# Side-chain replacements in a nanobody against a PIN domain nuclease

The target is a PIN domain nuclease from Rhodopirellula bahusiensis: MQVLCDTNILVRLANPGDPKHDLTLNALARLSKDGHKRVLVPQCLYEYHVVVTRPVQDNGLGLSGTRAIADIDQLIAINHLMDDEPGIFQKWKSTVGQFKVIGKQAHDARLVAAMDHHGLTCLLTFNDKHFKRFTHLRIVTPDDVVNGGLSGKEK

The starting nanobody, numbered sequentially along its chain like the target: QVQLVETGGGLVQAGGSLRLSCAASGRSISDYDMAWFRQAPGTEREFVALITWKGTTSYADSVKGRFVISRDNDKNMAYLQMNSLKSEDTAIYYCGAIDDDPYDDDTGHYDKIYWGQGTQVTVSS

The two are predicted to dock like this:
Amino acid sequence: MQVLCDTNILVRLANPGDPKHDLTLNALARLSKDGHKRVLVPQCLYEYHVVVTRPVQDNGLGLSGTRAIADIDQLIAINHLMDDEPGIFQKWKSTVGQFKVIGKQAHDARLVAAMDHHGLTCLLTFNDKHFKRFTHLRIVTPDDVVNGGLSGKEK
Amino acid sequence: QVQLVETGGGLVQAGGSLRLSCAASGRSISDYDMAWFRQAPGTEREFVALITWKGTTSYADSVKGRFVISRDNDKNMAYLQMNSLKSEDTAIYYCGAIDDDPYDDDTGHYDKIYWGQGTQVTVSS
Repeated sequence: MQVLCDTNILVRLANPGDPKHDLTLNALARLSKDGHKRVLVPQCLYEYHVVVTRPVQDNGLGLSGTRAIADIDQLIAINHLMDDEPGIFQKWKSTVGQFKVIGKQAHDARLVAAMDHHGLTCLLTFNDKHFKRFTHLRIVTPDDVVNGGLSGKEK
Repeated sequence: QVQLVETGGGLVQAGGSLRLSCAASGRSISDYDMAWFRQAPGTEREFVALITWKGTTSYADSVKGRFVISRDNDKNMAYLQMNSLKSEDTAIYYCGAIDDDPYDDDTGHYDKIYWGQGTQVTVSS
């Protein structure tokens, strides 16, 4: 199964000192062991760059832009990038209207629109509560994956 | 916002045991991941143990098999049982509550960690 990795998964990989770093690695290792494929979309890489270059005092990792681009190159090399395509904006607009999305939740709706466009149905994220309304998607956390992989996790 | 107070630190001989407690107030910990970090003089704060709100645990390699993290949501408490203590375990231990709901933080996809004041653990040989 193709599994989209949300930004908050990627950031945990970049920071070995993060309390969720090892949990994230174990979840990704379990997905690989079970034969699942890791997928990215550009939105998560744009957001990754923001987080990892943000100053440490502002809840970022303080990395240089050069290092952040090197990280992104590595992420693209080991994962499957599904690039932006015409039509994602219209799916986003429809999603926002259908689910009455407001405020910052519009960013989550953009991710859902990209998933729907590419035929992706499974999202790996720590923010599963943000995606409850999108009941057509299978939302899993690293906690879920390490305890049971994707088996037994139904919508 | 959640406030955390650590207790149970002290002086203990190598090979001994100690149990740290983290009392939360202001908010229930049932929606938080709970973690312990430690900091020795001249070093950076380092991860020790995690227990997620779903009950999954994770440990730093240096403490695996010796430390046990637990939580009691009804008492609004988290705990760190430390066994087979070594001199290198000497540090200030901090409890952290990890809020993964970005609506409170305005950052979107980032955790915010609420820290306690810390409690000193000293392991003598």

None of these binders has been made or tested, and all structures and binding effects are predictions.

(1) With tyrosine in place of the binder's Lys54 (CDR2) and serine in place of Asp111 (CDR3), the variant is predicted to bind far less tightly than the starting design, which remains the reference. Lys54 forms salt bridges with target Asp128 and Asp144, as Asp111 does with target Arg12 and Lys20. Both charges disappear, and the variant cannot be placed reliably on the target.

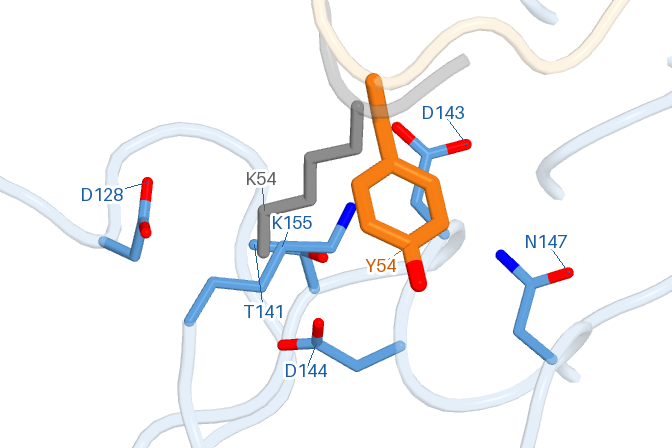
Tyrosine replacing binder Lys54 near target Asp128, Asp143 and Asp144, with the old side chain gray, the new one orange and target residues blue. The close-ups each come from a single predicted structure, whose polar contacts are dashed; some don't hold up in repeat predictions, and the text doesn't count them.

(2) For phenylalanine in place of Leu50 (CDR2) and tyrosine in place of Asp105 (CDR3), the predicted verdict is strongly unfavorable. Leu50 rests against the target's Pro19–Lys20 loop, while Asp105 has no stable partner. A ring might crowd that loop, but no dependable complex emerges to show it.

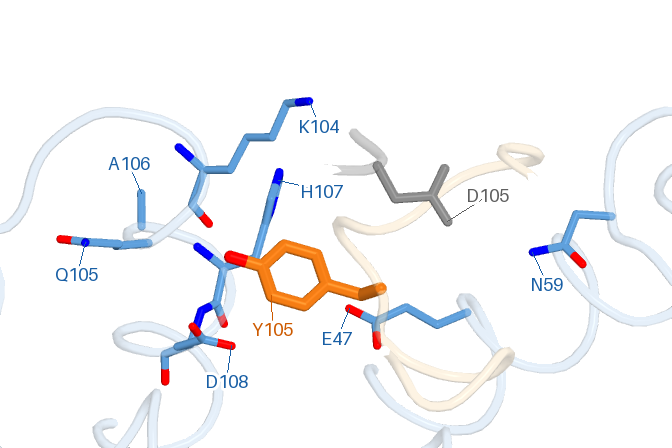
Tyrosine replacing binder Asp105, overlaid on the earlier design's pose, near target Glu47, Lys104 and His107.

(3) With asparagine in place of Ser58 (CDR2) and glycine in place of Tyr103 (CDR3), predicted affinity is roughly maintained, and the reference stays. Either residue at 58 only grazes target Asp22 and Leu23. Tyr103's contact with target His130 goes, but binder Asp101 gains a hydrogen bond to that histidine, perhaps compensating.

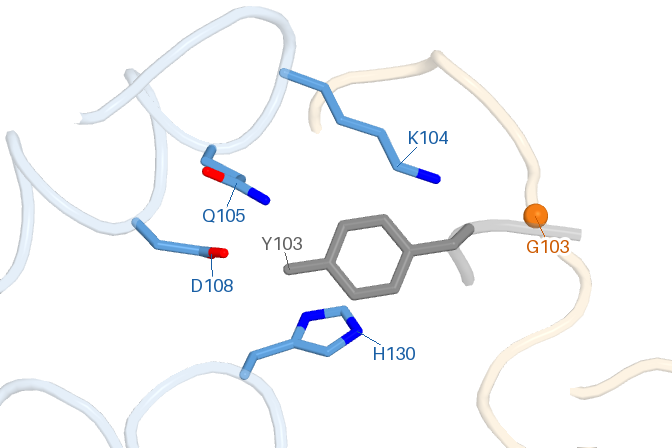
Glycine replacing binder Tyr103, with target Lys104 and His130.

(4) Serine in place of Leu50 and glutamine in place of Asp106 (CDR3) are expected to make a poorer binder. The small, polar serine loses contact with target Pro19 and Lys20. Glutamine gives up Asp106's salt bridge to target Lys104 and lies against His107 instead. The binder also docks differently, so the effects are hard to separate.

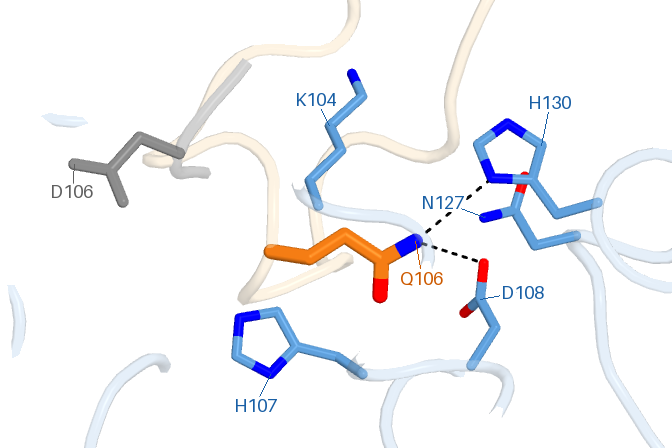
Glutamine replacing binder Asp106, with the old binder overlaid on the new pose, near target Lys104 and His107.

(5) Asparagine in place of Asp33 (CDR1), with tyrosine in place of Pro102 (CDR3), seems to hurt predicted binding badly. Asparagine lacks the charge for Asp33's salt bridge to target Lys20. Pro102 has no lasting target contact, though it may shape its loop. The model finds no convincing arrangement for the complex.

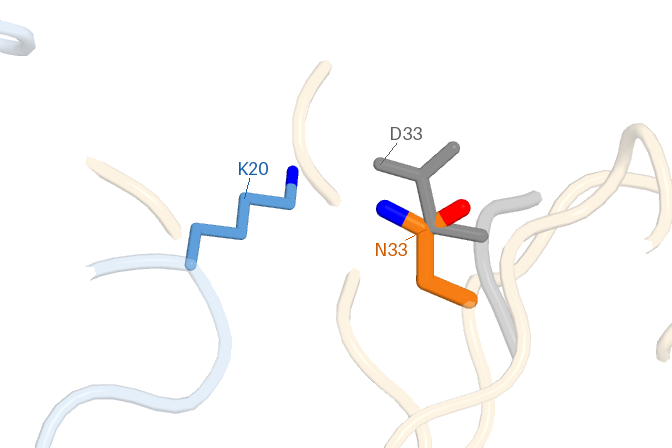
Asparagine replacing binder Asp33, beside target Lys20.

(6) With tyrosine in place of Thr107 and proline in place of Gly108, both in CDR3, the variant is predicted to bind far more tightly, and it becomes the reference. The old pair does little beyond brushing target Arg54. Tyr107 now hydrogen-bonds to target Glu47 and lies against His107. Pro108 covers the target's helical Glu47, Val50 and Val51, and its backbone hydrogen-bonds to Arg54. Burying this partly nonpolar surface, perhaps with a stiffer loop, plausibly outweighs binder Ile98's lost contact with target Lys20.

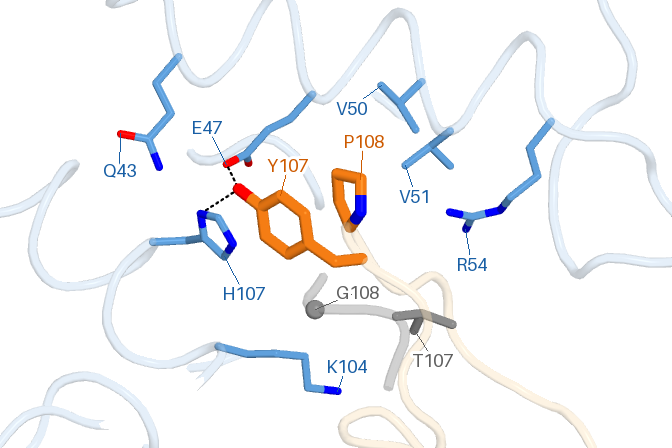
Tyrosine and proline replacing binder Thr107 and Gly108, with target Glu47, Val50, Val51, Arg54 and His107.

(7) For tyrosine in place of Trp53 (CDR2) and glycine in place of Asp111, the predicted verdict is favorable, and both carry forward into a new reference. Where tryptophan only skims target Asp128, tyrosine hydrogen-bonds to it and leans on Lys129. Glycine surrenders the salt bridges to target Arg12 and Lys20, but binder Asp100 gains one to Arg12, apparently filling the role. Binder Asp31 also regains its pairing with target Lys129, and Ile98 its contact with Lys20.

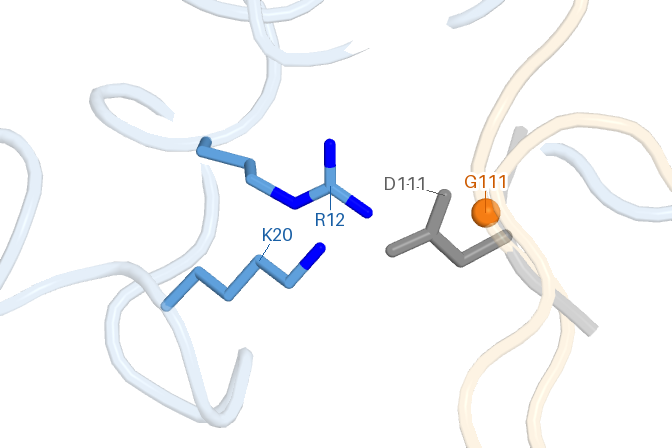
Glycine replacing binder Asp111, with target Arg12 and Lys20.

(8) With histidine in place of Asp100 and phenylalanine in place of Lys112, both in CDR3, predicted affinity decreases. Asp100 bridges target Arg12 and Lys20, whereas histidine makes only glancing contacts. Position 112 hardly reaches target Asn59 before or after, so the lost negative charge is the likelier cause.

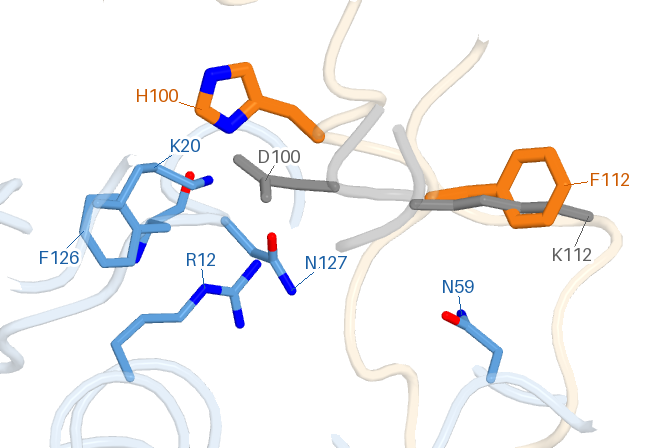
Histidine and phenylalanine replacing binder Asp100 and Lys112, with target Arg12, Lys20 and Asn59.

(9) Lysine in place of Asp33 and asparagine in place of Asp106 are expected to make a much poorer binder, with no trustworthy docking arrangement. Asp106 is only marginally in contact in this reference. Reversing the charge at 33, however, would set a lysine opposite target Lys20, plausibly turning attraction into repulsion.

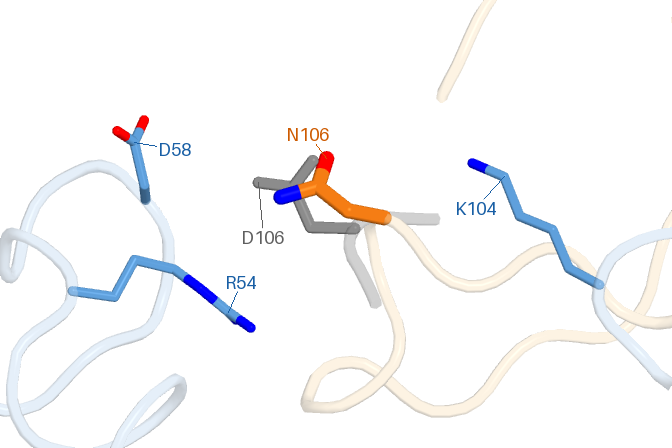
Asparagine replacing binder Asp106, with target Arg54, Asp58 and Lys104.

(10) Leucine in place of Ile29 (CDR1), with valine in place of Pro102, seems neutral for predicted binding and is not kept. Position 29 stays clear of the target, and valine merely brushes target His130. Binder Asp101 now hydrogen-bonds to that histidine through backbone. Proline at 102 thus appears dispensable.

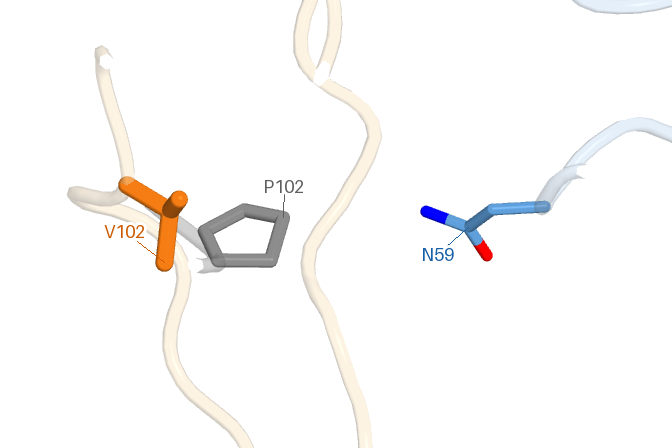
Valine replacing binder Pro102, with target Asn59.

(11) With leucine in place of Ile98 (CDR3) and arginine in place of Tyr107, the variant is predicted to bind less tightly than the reference. Leucine preserves the contacts with target Pro19 and Lys20. Arginine, despite a charge that could suit target Glu47, finds no stable partner, losing tyrosine's hydrogen bonds and packing at Glu47 and His107. That loss probably matters most.

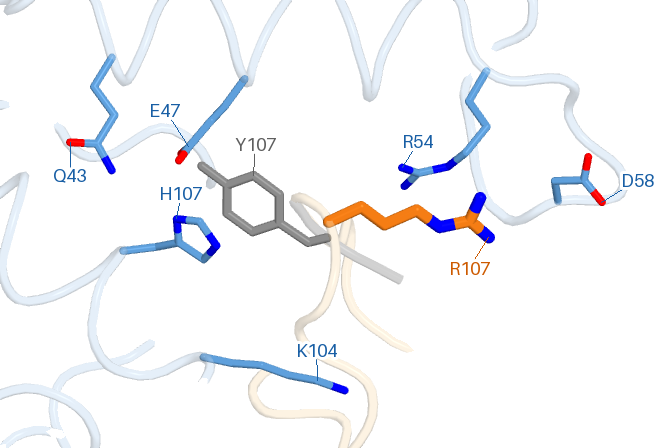
Arginine replacing binder Tyr107, with target Glu47, Lys104 and His107.

(12) For serine in place of Tyr107 and phenylalanine in place of Ile113 (CDR3), the predicted verdict is strongly unfavorable. Phenylalanine still meets target Pro19. Serine hydrogen-bonds to target Arg54 but abandons Glu47, Lys104 and His107, while binder Pro108 loses its own bond to Arg54. Together with the arginine variant, this suggests that tyrosine's ring and hydroxyl are hard to replace.

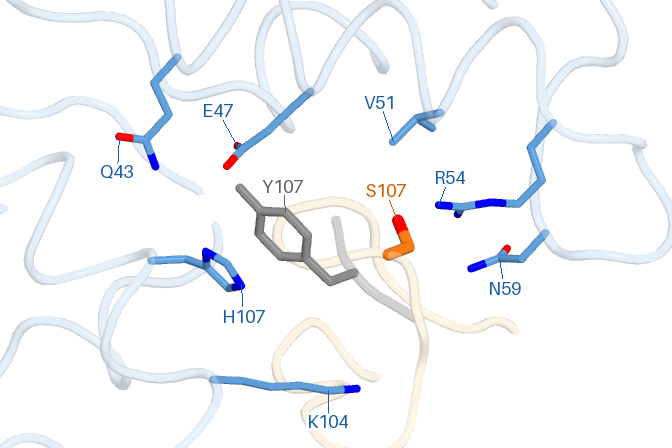
Serine replacing binder Tyr107, with target Glu47, Arg54, Lys104 and His107.

(13) With tyrosine in place of Asp33 and aspartate in place of Ile98, predicted affinity falls. The salt bridge to target Lys20 moves from position 33 to 98, and Tyr33 lies against Lys20 and Phe126. Position 98, however, no longer covers target Pro19, so preserving the charge pair may not repay the lost nonpolar contact.

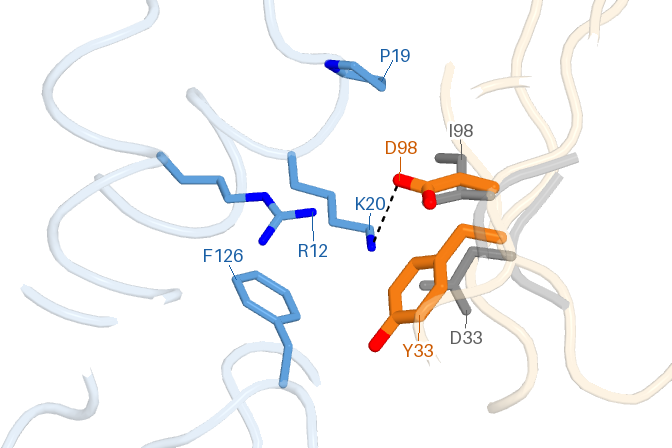
Aspartate and tyrosine replacing binder Ile98 and Asp33, with target Pro19, Lys20 and Phe126.

(14) Leucine in place of Tyr53 and phenylalanine in place of His109 (CDR3) are expected to make a poorer binder. Phenylalanine reaches target Glu47, Val50 and Val51, whereas histidine only skirts Asn127 and His130. But leucine loses tyrosine's hold on target Asp128 and Lys129, and binder Lys54 loses its salt bridge to Asp128. The new packing apparently cannot offset a loosened CDR2.

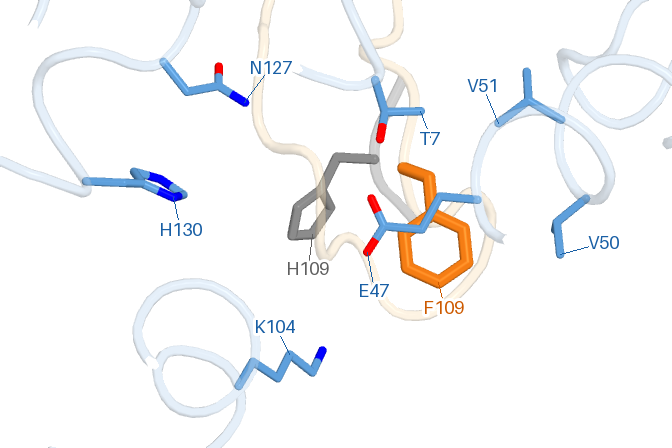
Phenylalanine replacing binder His109, with target Glu47, Val50, Val51 and His130.

(15) Glutamate in place of Leu50, with isoleucine in place of Pro108, seems to hurt predicted binding severely. Glutamate gains a salt bridge to target Lys20 but leaves Pro19. Isoleucine keeps the backbone bond to target Arg54 yet misses Val50 and Val51, and binder Tyr107 comes away from Glu47. Both sites shed nonpolar contact, so either could be responsible.

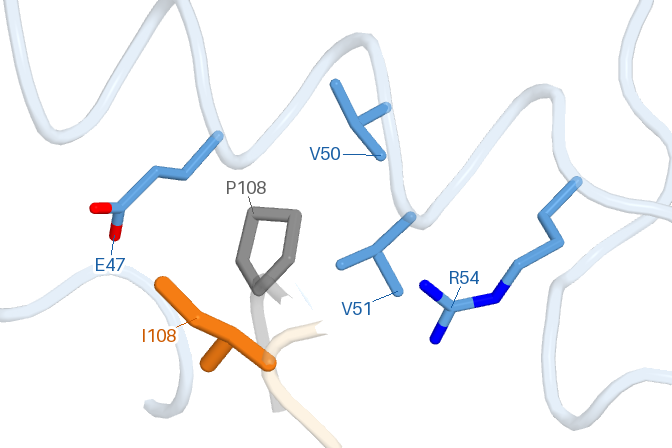
Isoleucine replacing binder Pro108, with target Glu47, Val50, Val51 and Arg54.

(16) With leucine in place of Thr52 (CDR2) and asparagine in place of Asp100, the variant is predicted to bind less tightly than the reference. Leucine touches target Leu23 and Asp143 but cannot supply threonine's hydrogen bond to Asp143, and binder Lys54 again lets go of target Asp128. Asparagine offers target Lys20 only a hydrogen bond, where aspartate forms salt bridges with Arg12 and Lys20. Weaker polar pairing at both sites is a plausible cause.

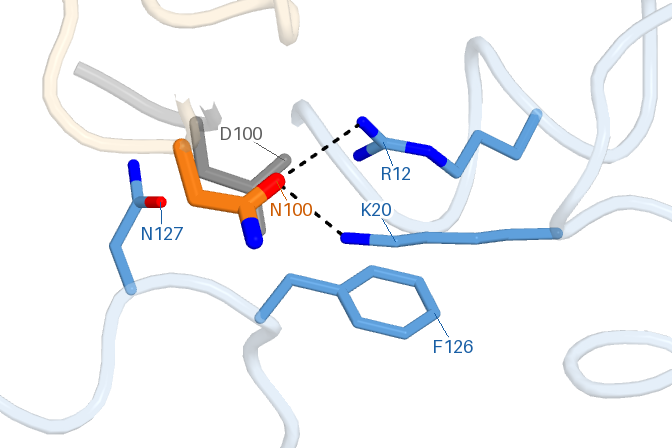
Asparagine replacing binder Asp100, with target Arg12 and Lys20.

(17) For alanine in place of Asp105 and histidine in place of Lys112, the predicted verdict is strongly unfavorable. The binder shifts: position 105 trades its backbone bond to target Lys104 for one to Arg54 and settles against Glu47 and Val50, while His112 makes no lasting contact. Binder Asp100 loses its salt bridges, although Asp101 picks up target Arg12. The contacts do not reveal which replacement drives the shift.

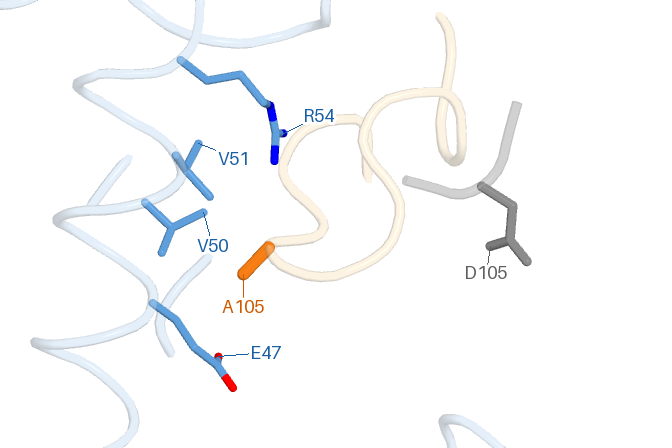
Alanine replacing binder Asp105, with the old binder overlaid on the new pose, near target Glu47, Val50 and Arg54.

The best design overall is variant 7, carrying Tyr53, Tyr107, Pro108 and Gly111. It has a confidently modelled interface and is predicted to bind far better than the start.

Its sequence is: QVQLVETGGGLVQAGGSLRLSCAASGRSISDYDMAWFRQAPGTEREFVALITYKGTTSYADSVKGRFVISRDNDKNMAYLQMNSLKSEDTAIYYCGAIDDDPYDDDYPHYGKIYWGQGTQVTVSS

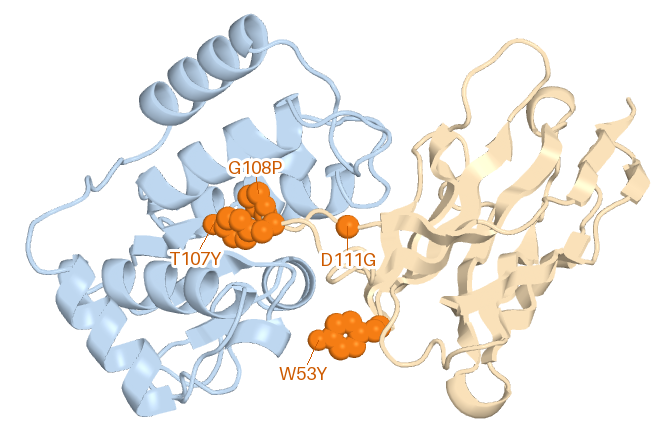
The final complex, with the target pale blue, the binder pale orange and side chains that differ from the start as orange spheres.

The predictions favor nonpolar cover for target Pro19, supplied by the binder's framework Phe37 and Phe47 along with Leu50, Ile98 and Ile113. Beside it, target Arg12 and Lys20 call for negative charge, from binder Asp100 and, for Lys20, Asp33. The target's Glu47–Val51 helix suits a hydrogen-bonding aromatic at binder position 107 and proline at 108, with binder Tyr110 also covering Val51. Acidic target Asp128, Asp143 and Asp144 suit the positive charge and hydroxyls of binder Thr52, Tyr53, Lys54 and Thr56, while binder Asp31 pairs with target Lys129.

Because replacements came in pairs, the case for any single one is an inference. Binder positions 29, 58 and 103 look tolerant, and 102 accepts valine. The predictions argue against removing the charges at 33, 54 or 100, replacing Leu50, Tyr107 or Pro108, or trading cover of target Pro19 for a salt bridge to Lys20.